Client: The target is antibiotic biosynthesis monooxygenase from Acetobacteraceae.

Target sequence: MTSPLTIVAEFRIPAEHRNHFLELCAYDSAHSVADESGCQRFEAVCPLDDPQTVILVEVYDDEAAFETHLATPHFKVFEVAVKELGADLVSLRKTARIAPAA

Starting minibinder: MREVRVYEGVKVSELSVDGLDKYEALEGKEMVEADAVKITNRIYVMTLLRDSKGEEYLFVIALDENGKPLPLIYSDLKKVTREDFDAAFRPE

Folding the sequences together gives this model.
Amino acid sequence: MTSPLTIVAEFRIPAEHRNHFLELCAYDSAHSVADESGCQRFEAVCPLDDPQTVILVEVYDDEAAFETHLATPHFKVFEVAVKELGADLVSLRKTARIAPAA
Amino acid sequence: MREVRVYEGVKVSELSVDGLDKYEALEGKEMVEADAVKITNRIYVMTLLRDSKGEEYLFVIALDENGKPLPLIYSDLKKVTREDFDAAFRPE
Repeated sequence: MTSPLTIVAEFRIPAEHRNHFLELCAYDSAHSVADESGCQRFEAVCPLDDPQTVILVEVYDDEAAFETHLATPHFKVFEVAVKELGADLVSLRKTARIAPAA
Repeated sequence: MREVRVYEGVKVSELSVDGLDKYEALEGKEMVEADAVKITNRIYVMTLLRDSKGEEYLFVIALDENGKPLPLIYSDLKKVTREDFDAAFRPE
């Protein structure tokens, strides 16, 4: 099975910075989908019972497409902001899609 | 020679960017293009730097809403191709 690369990243955000972080995720998502031919999907979701957690679900054509994402200006903005806001990357997992089929 | 463009926010030419010479990453490099985005109460300045060998680098600086640098909050240098940088500043 050939499948796209799915990134699942979980962040915990200080409460006073949550709104800013959500806007950062929206910015990163919009430019990733619009500007990167290899980014298929970029979603930020919040657990309904945990307002200080944000989960990013990002789908790329392959590892090279993900590396391209890491070199973009919009990712570097996100990276700088995470550093300044004290957002905690709880986990980042690279996954292969099992279903639905690619 | 390139005009500064602004995405979703403030023109870089309208910002006070005093203190930029304090960033060691800028030593030996020319800032050849810059753009900015405002997200809530922060301004992120995306700069394209060029060294004496012609290699280009992305460097991002965080400013407060008044355009003053936040203390030592900036990206590492990232070598970039011109194509990658243009995509972020010139969306199709």

All structures and effects on binding here are computed predictions, untested by experiment.

The first mutant combines I39R and S75D. The binder's strand residue I39 lies against target H20, E23, L24 and Y27, while its loop residue S75 grazes target K76 and V80. Is predicted binding tighter or looser?

Consultant: Far looser. The binder has no reliable placement on the target. A charged arginine probably suits the nonpolar surface of target L24 and Y27 poorly, though S75D may share the blame. The start remains the running best.

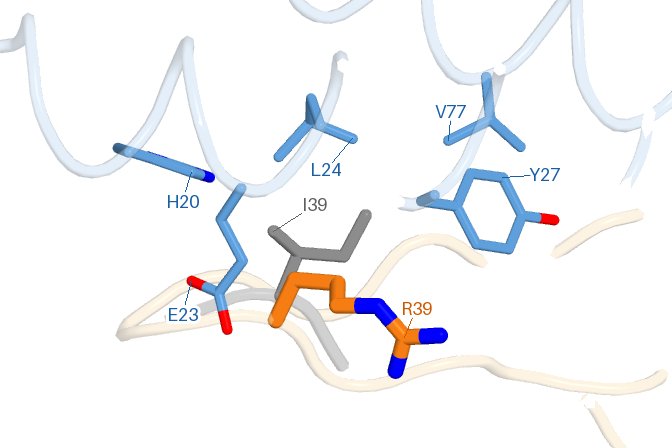
I39R beside target H20, E23, L24 and Y27, with the old side chain gray, the new one orange and target residues blue. These views use one predicted model apiece and draw its polar contacts as dashes; a bond that most other predictions lack is treated as absent in the text.

Client: Binder K78, in a loop, touches target A71. Is modelled binding preserved, improved or reduced following K78D?

Consultant: Preserved, and the mutation is not kept. The aspartate forms a salt bridge with target K76 but sits near the negative E79, so attraction and repulsion may cancel.

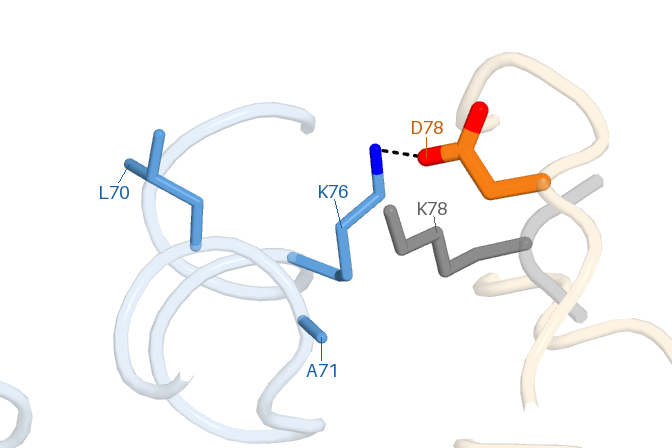
K78D with target A71 and K76.

Client: The binder's strand residue V60 rests against target K76, V77 and V80. Would V60M be expected to disrupt binding?

Consultant: Yes, it weakens it. Methionine reaches the same residues, but the binder shifts, and its Y44 and L58 lose contact with target V80 and P73, respectively. The longer side chain seems to crowd a snug site.

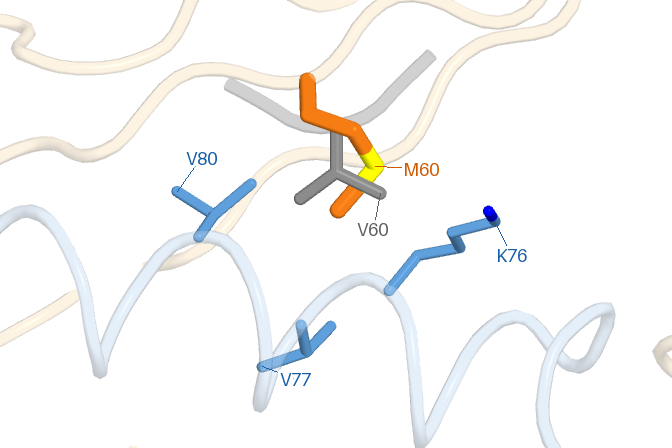
V60M with target K76, V77 and V80.

Client: Tighter or looser predicted binding after the loop mutations K78V and E92V? K78 touches target A71, while E92, at the binder's C-terminus, has no stable partner.

Consultant: Tighter, making this mutant the running best. V78 meets target K76, and V92 settles against target A30, H31 and A34. A nonpolar terminus plausibly extends the interface onto that helix, but neither mutation can be credited alone.

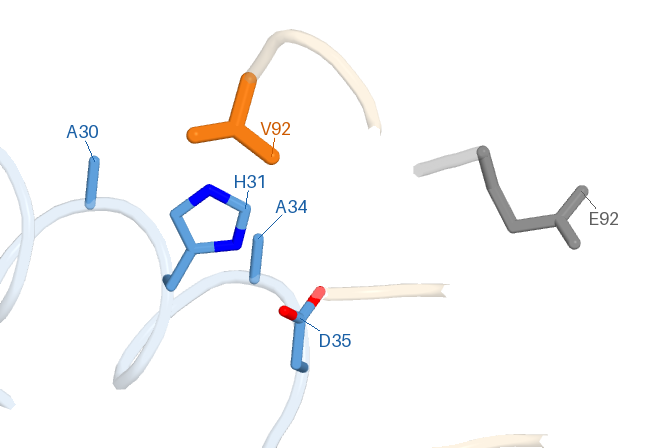
E92V near target A30, H31 and A34, with the old binder overlaid on the new pose.

Client: Binder V78 now touches target K76, and its loop neighbor K79 brushes target A71. What do V78W and K79I do to computed binding?

Consultant: They reduce it. Tryptophan spans target A71 and K76, while isoleucine finds no lasting contact. The contacts don't explain the decline.

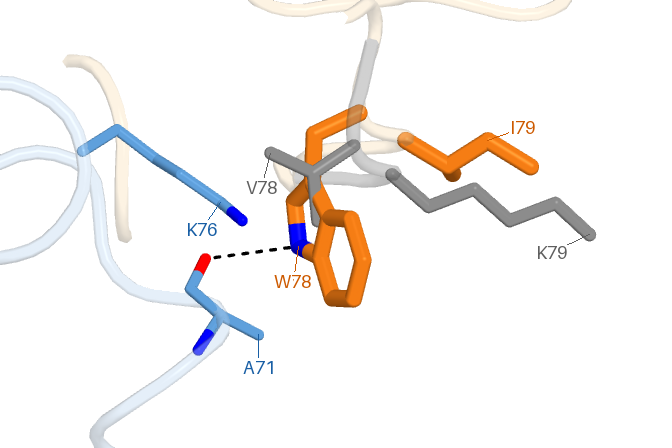
V78W and K79I with target A71 and K76.

Client: Would V60F with A87I disrupt modelled binding? Binder V60 contacts target V77 and V80, and A87, in a binder helix, skims target H31 and D35.

Consultant: Yes, severely. Phenylalanine meets target P73, K76 and V77 and leaves V80, while I87 only grazes D35. Binder Y74 loses its backbone hydrogen bond to target K83. As with methionine, excess bulk at position 60 is a likely cause, though A87I may contribute.

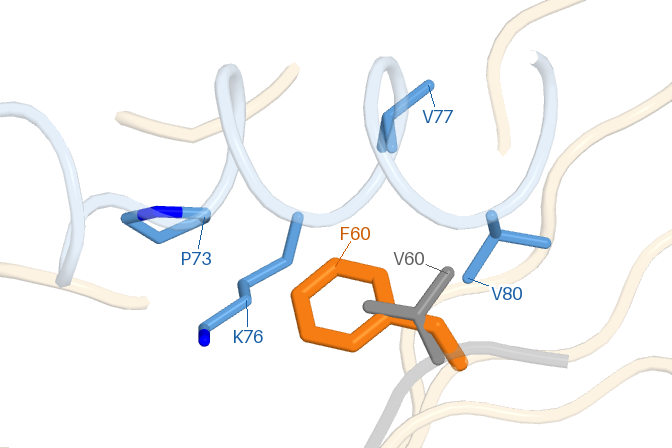
V60F among target P73, K76, V77 and V80.

Client: The binder's loop residue I73 leans on target E84. Is binding predicted to tighten or loosen after I73G?

Consultant: To tighten, so I73G joins the running best. Glycine hardly reaches target V80 and E84, but binder L72 now contacts target K83. Removing the side chain may let the loop settle more comfortably along the helix.

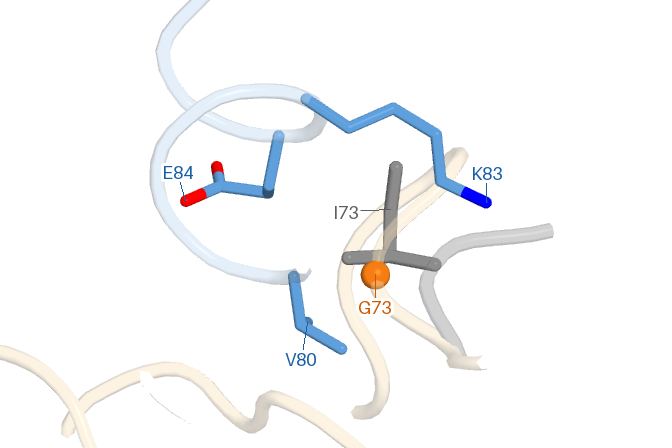
I73G with target V80, K83 and E84.

Client: F85, in a binder helix, has only glancing contact with target P73. Is expected binding preserved, improved or reduced following F85I?

Consultant: Reduced. Isoleucine makes no persistent contact, binder Y44 loses target L24, and binder A88 loses a backbone hydrogen bond to target Y27. These scattered losses suggest that the ring helps hold the binder's own shape.

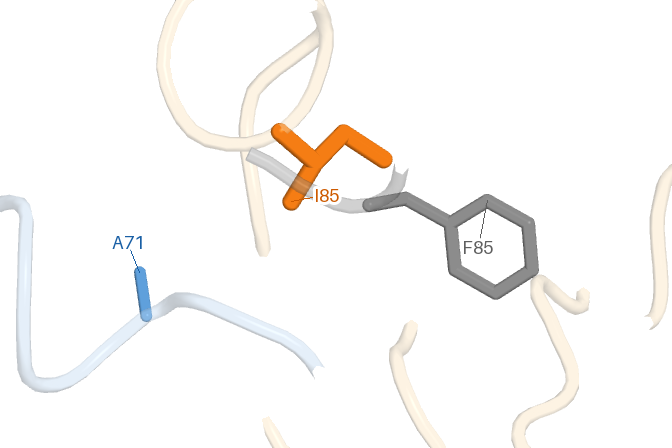
F85I near target A71, with the old binder overlaid on the new pose.

Client: The binder's strand residue E56 has no regular target contact. Its loop residue L72 touches target K83 and makes a backbone hydrogen bond to it. Would E56Y with L72A disrupt binding?

Consultant: No, the pair enhances predicted binding and enters the running best. Y56 stays off the target, A72 touches K83 without that hydrogen bond, and binder Y44 regains contact with target V80. Tyrosine might stabilize the strand, or alanine ease the loop's fit, but their effects can't be separated.

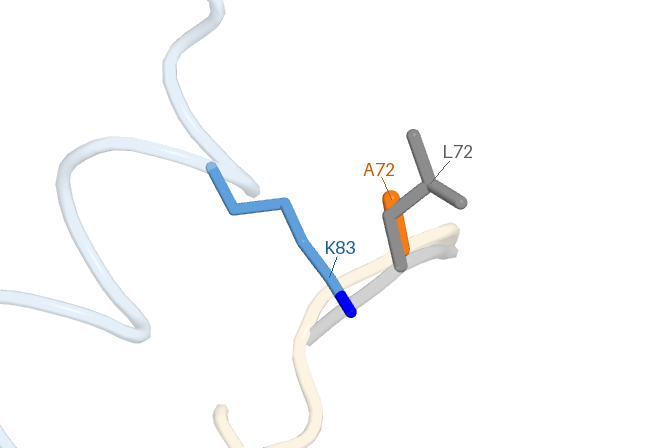
L72A beside target K83.

Client: Tighter or looser in the model after K79L and F85Y? Binder K79 and F85 lightly brush target A71 and P73, respectively.

Consultant: Much looser. L79 has no stable partner, Y85 still only skims P73, and binder A87 loses its backbone hydrogen bond to target H31. The added hydroxyl might disturb how the binder's helix sits, although K79L could also be responsible.

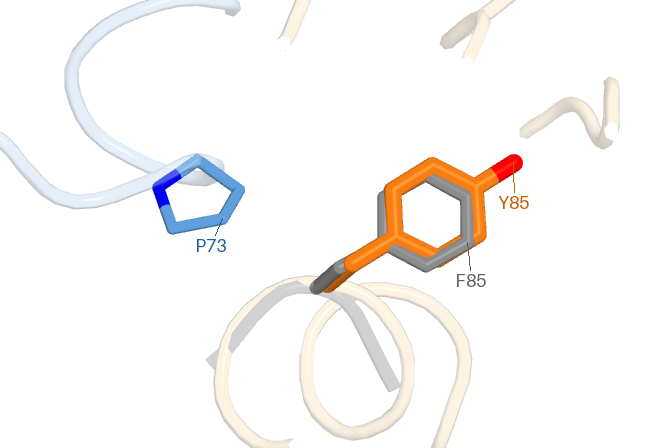
F85Y beside target P73.

Client: Binder I39 covers target H20, E23, L24 and Y27, with a backbone hydrogen bond to H20. Is predicted binding preserved, improved or reduced following I39A?

Consultant: Greatly reduced. Alanine retains only the contact with target E23, and new hydrogen bonds from binder T40 fail to compensate. This patch appears to need a substantial hydrophobic side chain.

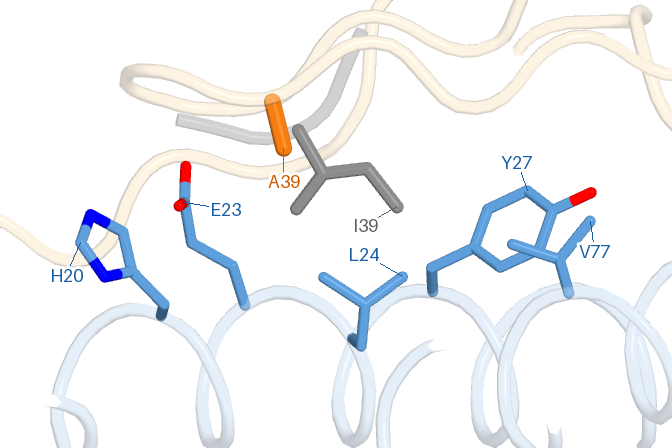
I39A with target H20, E23, L24 and Y27.

Client: The binder's helical A87 makes a backbone hydrogen bond to target H31. Would A87S disrupt binding?

Consultant: No, modelled binding looks undisturbed. Serine keeps the bond, which presumably depends little on which small side chain is present. The running best retains alanine.

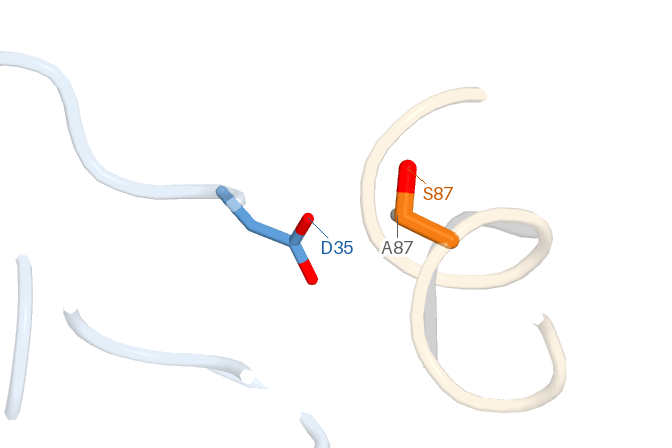
A87S near target D35.

Client: R42, on a binder strand, lies against target H20 and forms a salt bridge with target E84. Tighter or looser computed binding after R42A?

Consultant: Far looser. Alanine scarcely reaches H20, the salt bridge disappears, and binder T40 loses its hydrogen bond to H20. Both the reach and the charge of arginine probably matter.

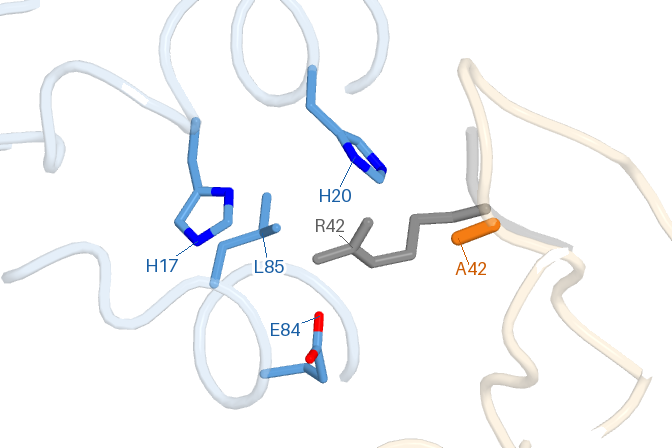
R42A with target H17, H20, E84 and L85.

Client: The binder's helical A88 makes a backbone hydrogen bond to target Y27. How does predicted binding fare following A88Q?

Consultant: It falls sharply. Glutamine contacts target P73 instead, and the hydrogen bond between binder A87 and target H31 also goes. A larger side chain may keep this helix from approaching closely enough for those bonds.

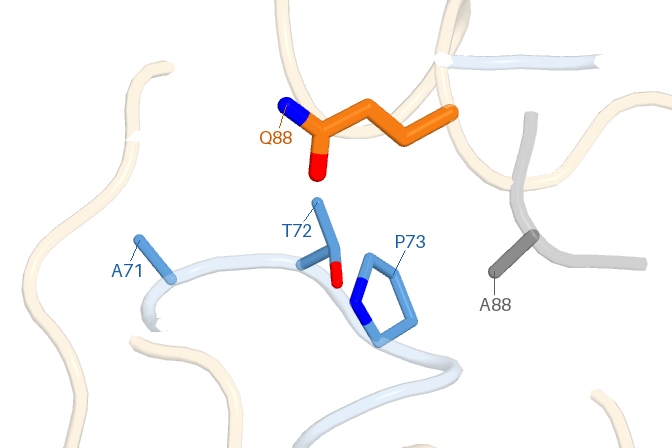
A88Q near target A71, T72 and P73, with the old binder overlaid on the new pose.

Client: Would R42M with A72S be expected to disrupt binding? Binder R42 touches target H20 and pairs with E84, while binder A72 touches target K83.

Consultant: Yes, badly. Methionine still contacts H20 and E84 but cannot form a salt bridge, while S72 adds backbone hydrogen bonds to K83 and E84. Taken with R42A, this points to the missing positive charge, though an effect of A72S can't be excluded.

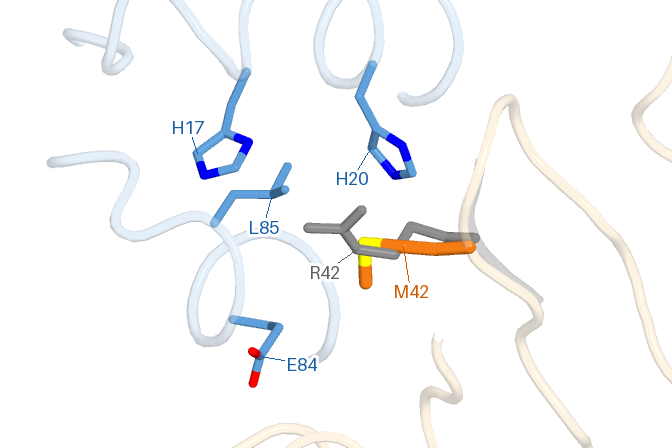
R42M with target H17, H20, E84 and L85.

Client: The binder's loop residue N41 only grazes target H20. Tighter or looser predicted binding after N41V?

Consultant: Much looser, and the model finds no convincing way to seat the binder. So faint a contact doesn't explain that. Asparagine adopts turn conformations that valine resists, so it may shape the loop between binder I39 and R42.

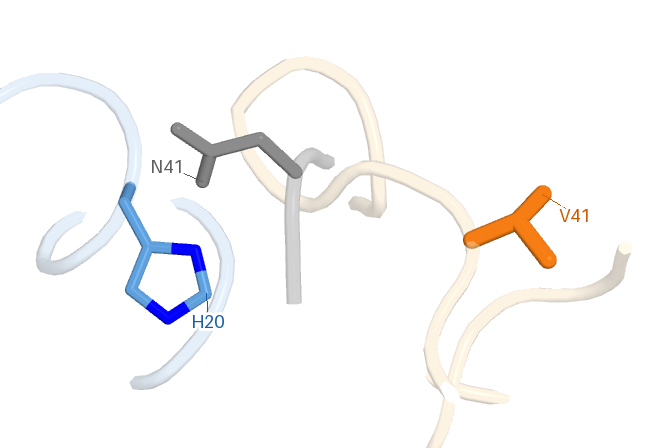
N41V near target H20, with the mutant overlaid on the earlier design's pose.

Client: Is modelled binding preserved, improved or reduced following I39G, at the strand position facing target H20, E23, L24 and Y27?

Consultant: Greatly reduced, with no trustworthy bound arrangement. As with alanine, lost hydrophobic contact is the likely reason, and glycine may also loosen the strand.

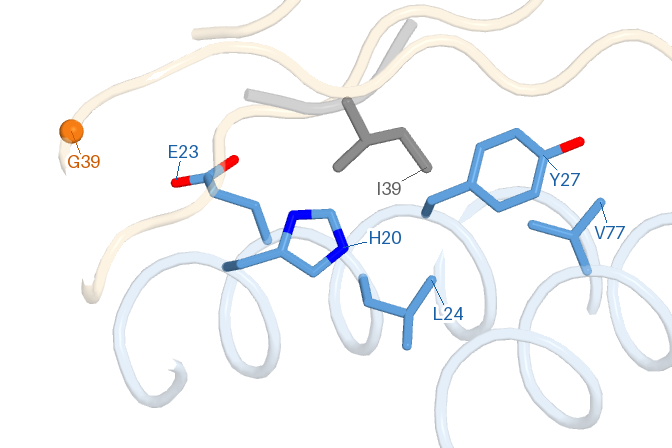
I39G near target H20, E23, L24 and Y27, with the mutant overlaid on the earlier design's pose.

Client: Binder V60 meets target K76, V77 and V80, and the binder's loop residue L70 touches target E84. Would V60L with L70E disrupt binding?

Consultant: Yes, predicted binding weakens. L60 keeps the same partners, but binder Y44 loses target V80, and E70 puts a negative charge beside target E84. Crowding, repulsion or both could be at work.

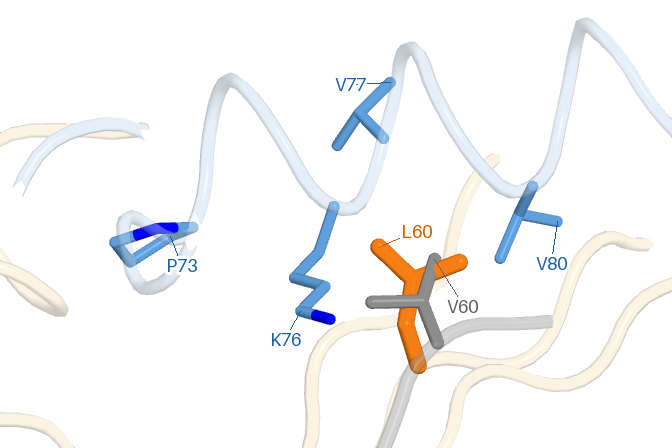
V60L among target P73, K76, V77 and V80.

Client: Which design comes out best overall?

Consultant: The one carrying E56Y, L72A, I73G, K78V and E92V. It is predicted to bind far better than the start, with a confidently modelled interface.

Its sequence: MREVRVYEGVKVSELSVDGLDKYEALEGKEMVEADAVKITNRIYVMTLLRDSKGEYYLFVIALDENGKPLPAGYSDLVKVTREDFDAAFRPV

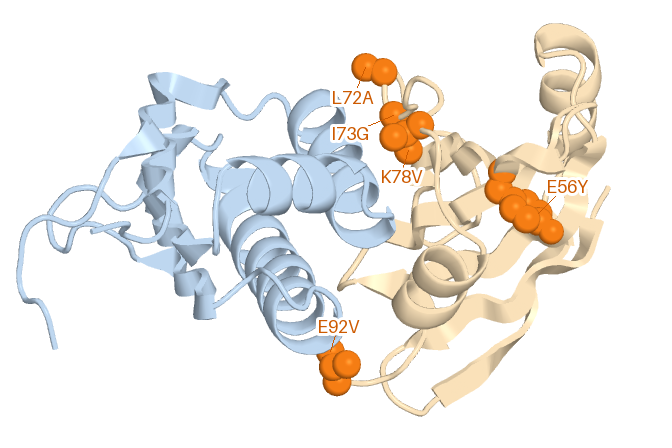
The final complex, with the target pale blue, the binder pale orange and side chains that differ from the start as orange spheres.

Client: What does this target want from a binder?

Consultant: The predictions favor a closely fitted, mostly nonpolar sheet against its helices. That means hydrophobic isoleucine at binder position 39 for target L24 and Y27, positive arginine at 42 for target E84, and compact valine at 60 for target K76, V77 and V80. Binder Y44, M46 and L58 complete this surface, though no mutant tests them.

At the binder's edges, the predictions favor glycine at 73 and small residues at 87 and 88, where backbone hydrogen bonds reach target H31 and Y27. Valines at 78 and 92 are supported only as a pair, as are Y56 and A72. Binder N41 and F85 look worth keeping despite their slight contact with the target.

The models argue against shrinking position 39, removing the charge at 42, or adding bulk at 60 or 88. More tentatively, they discourage placing acidic side chains beside target E79 or E84.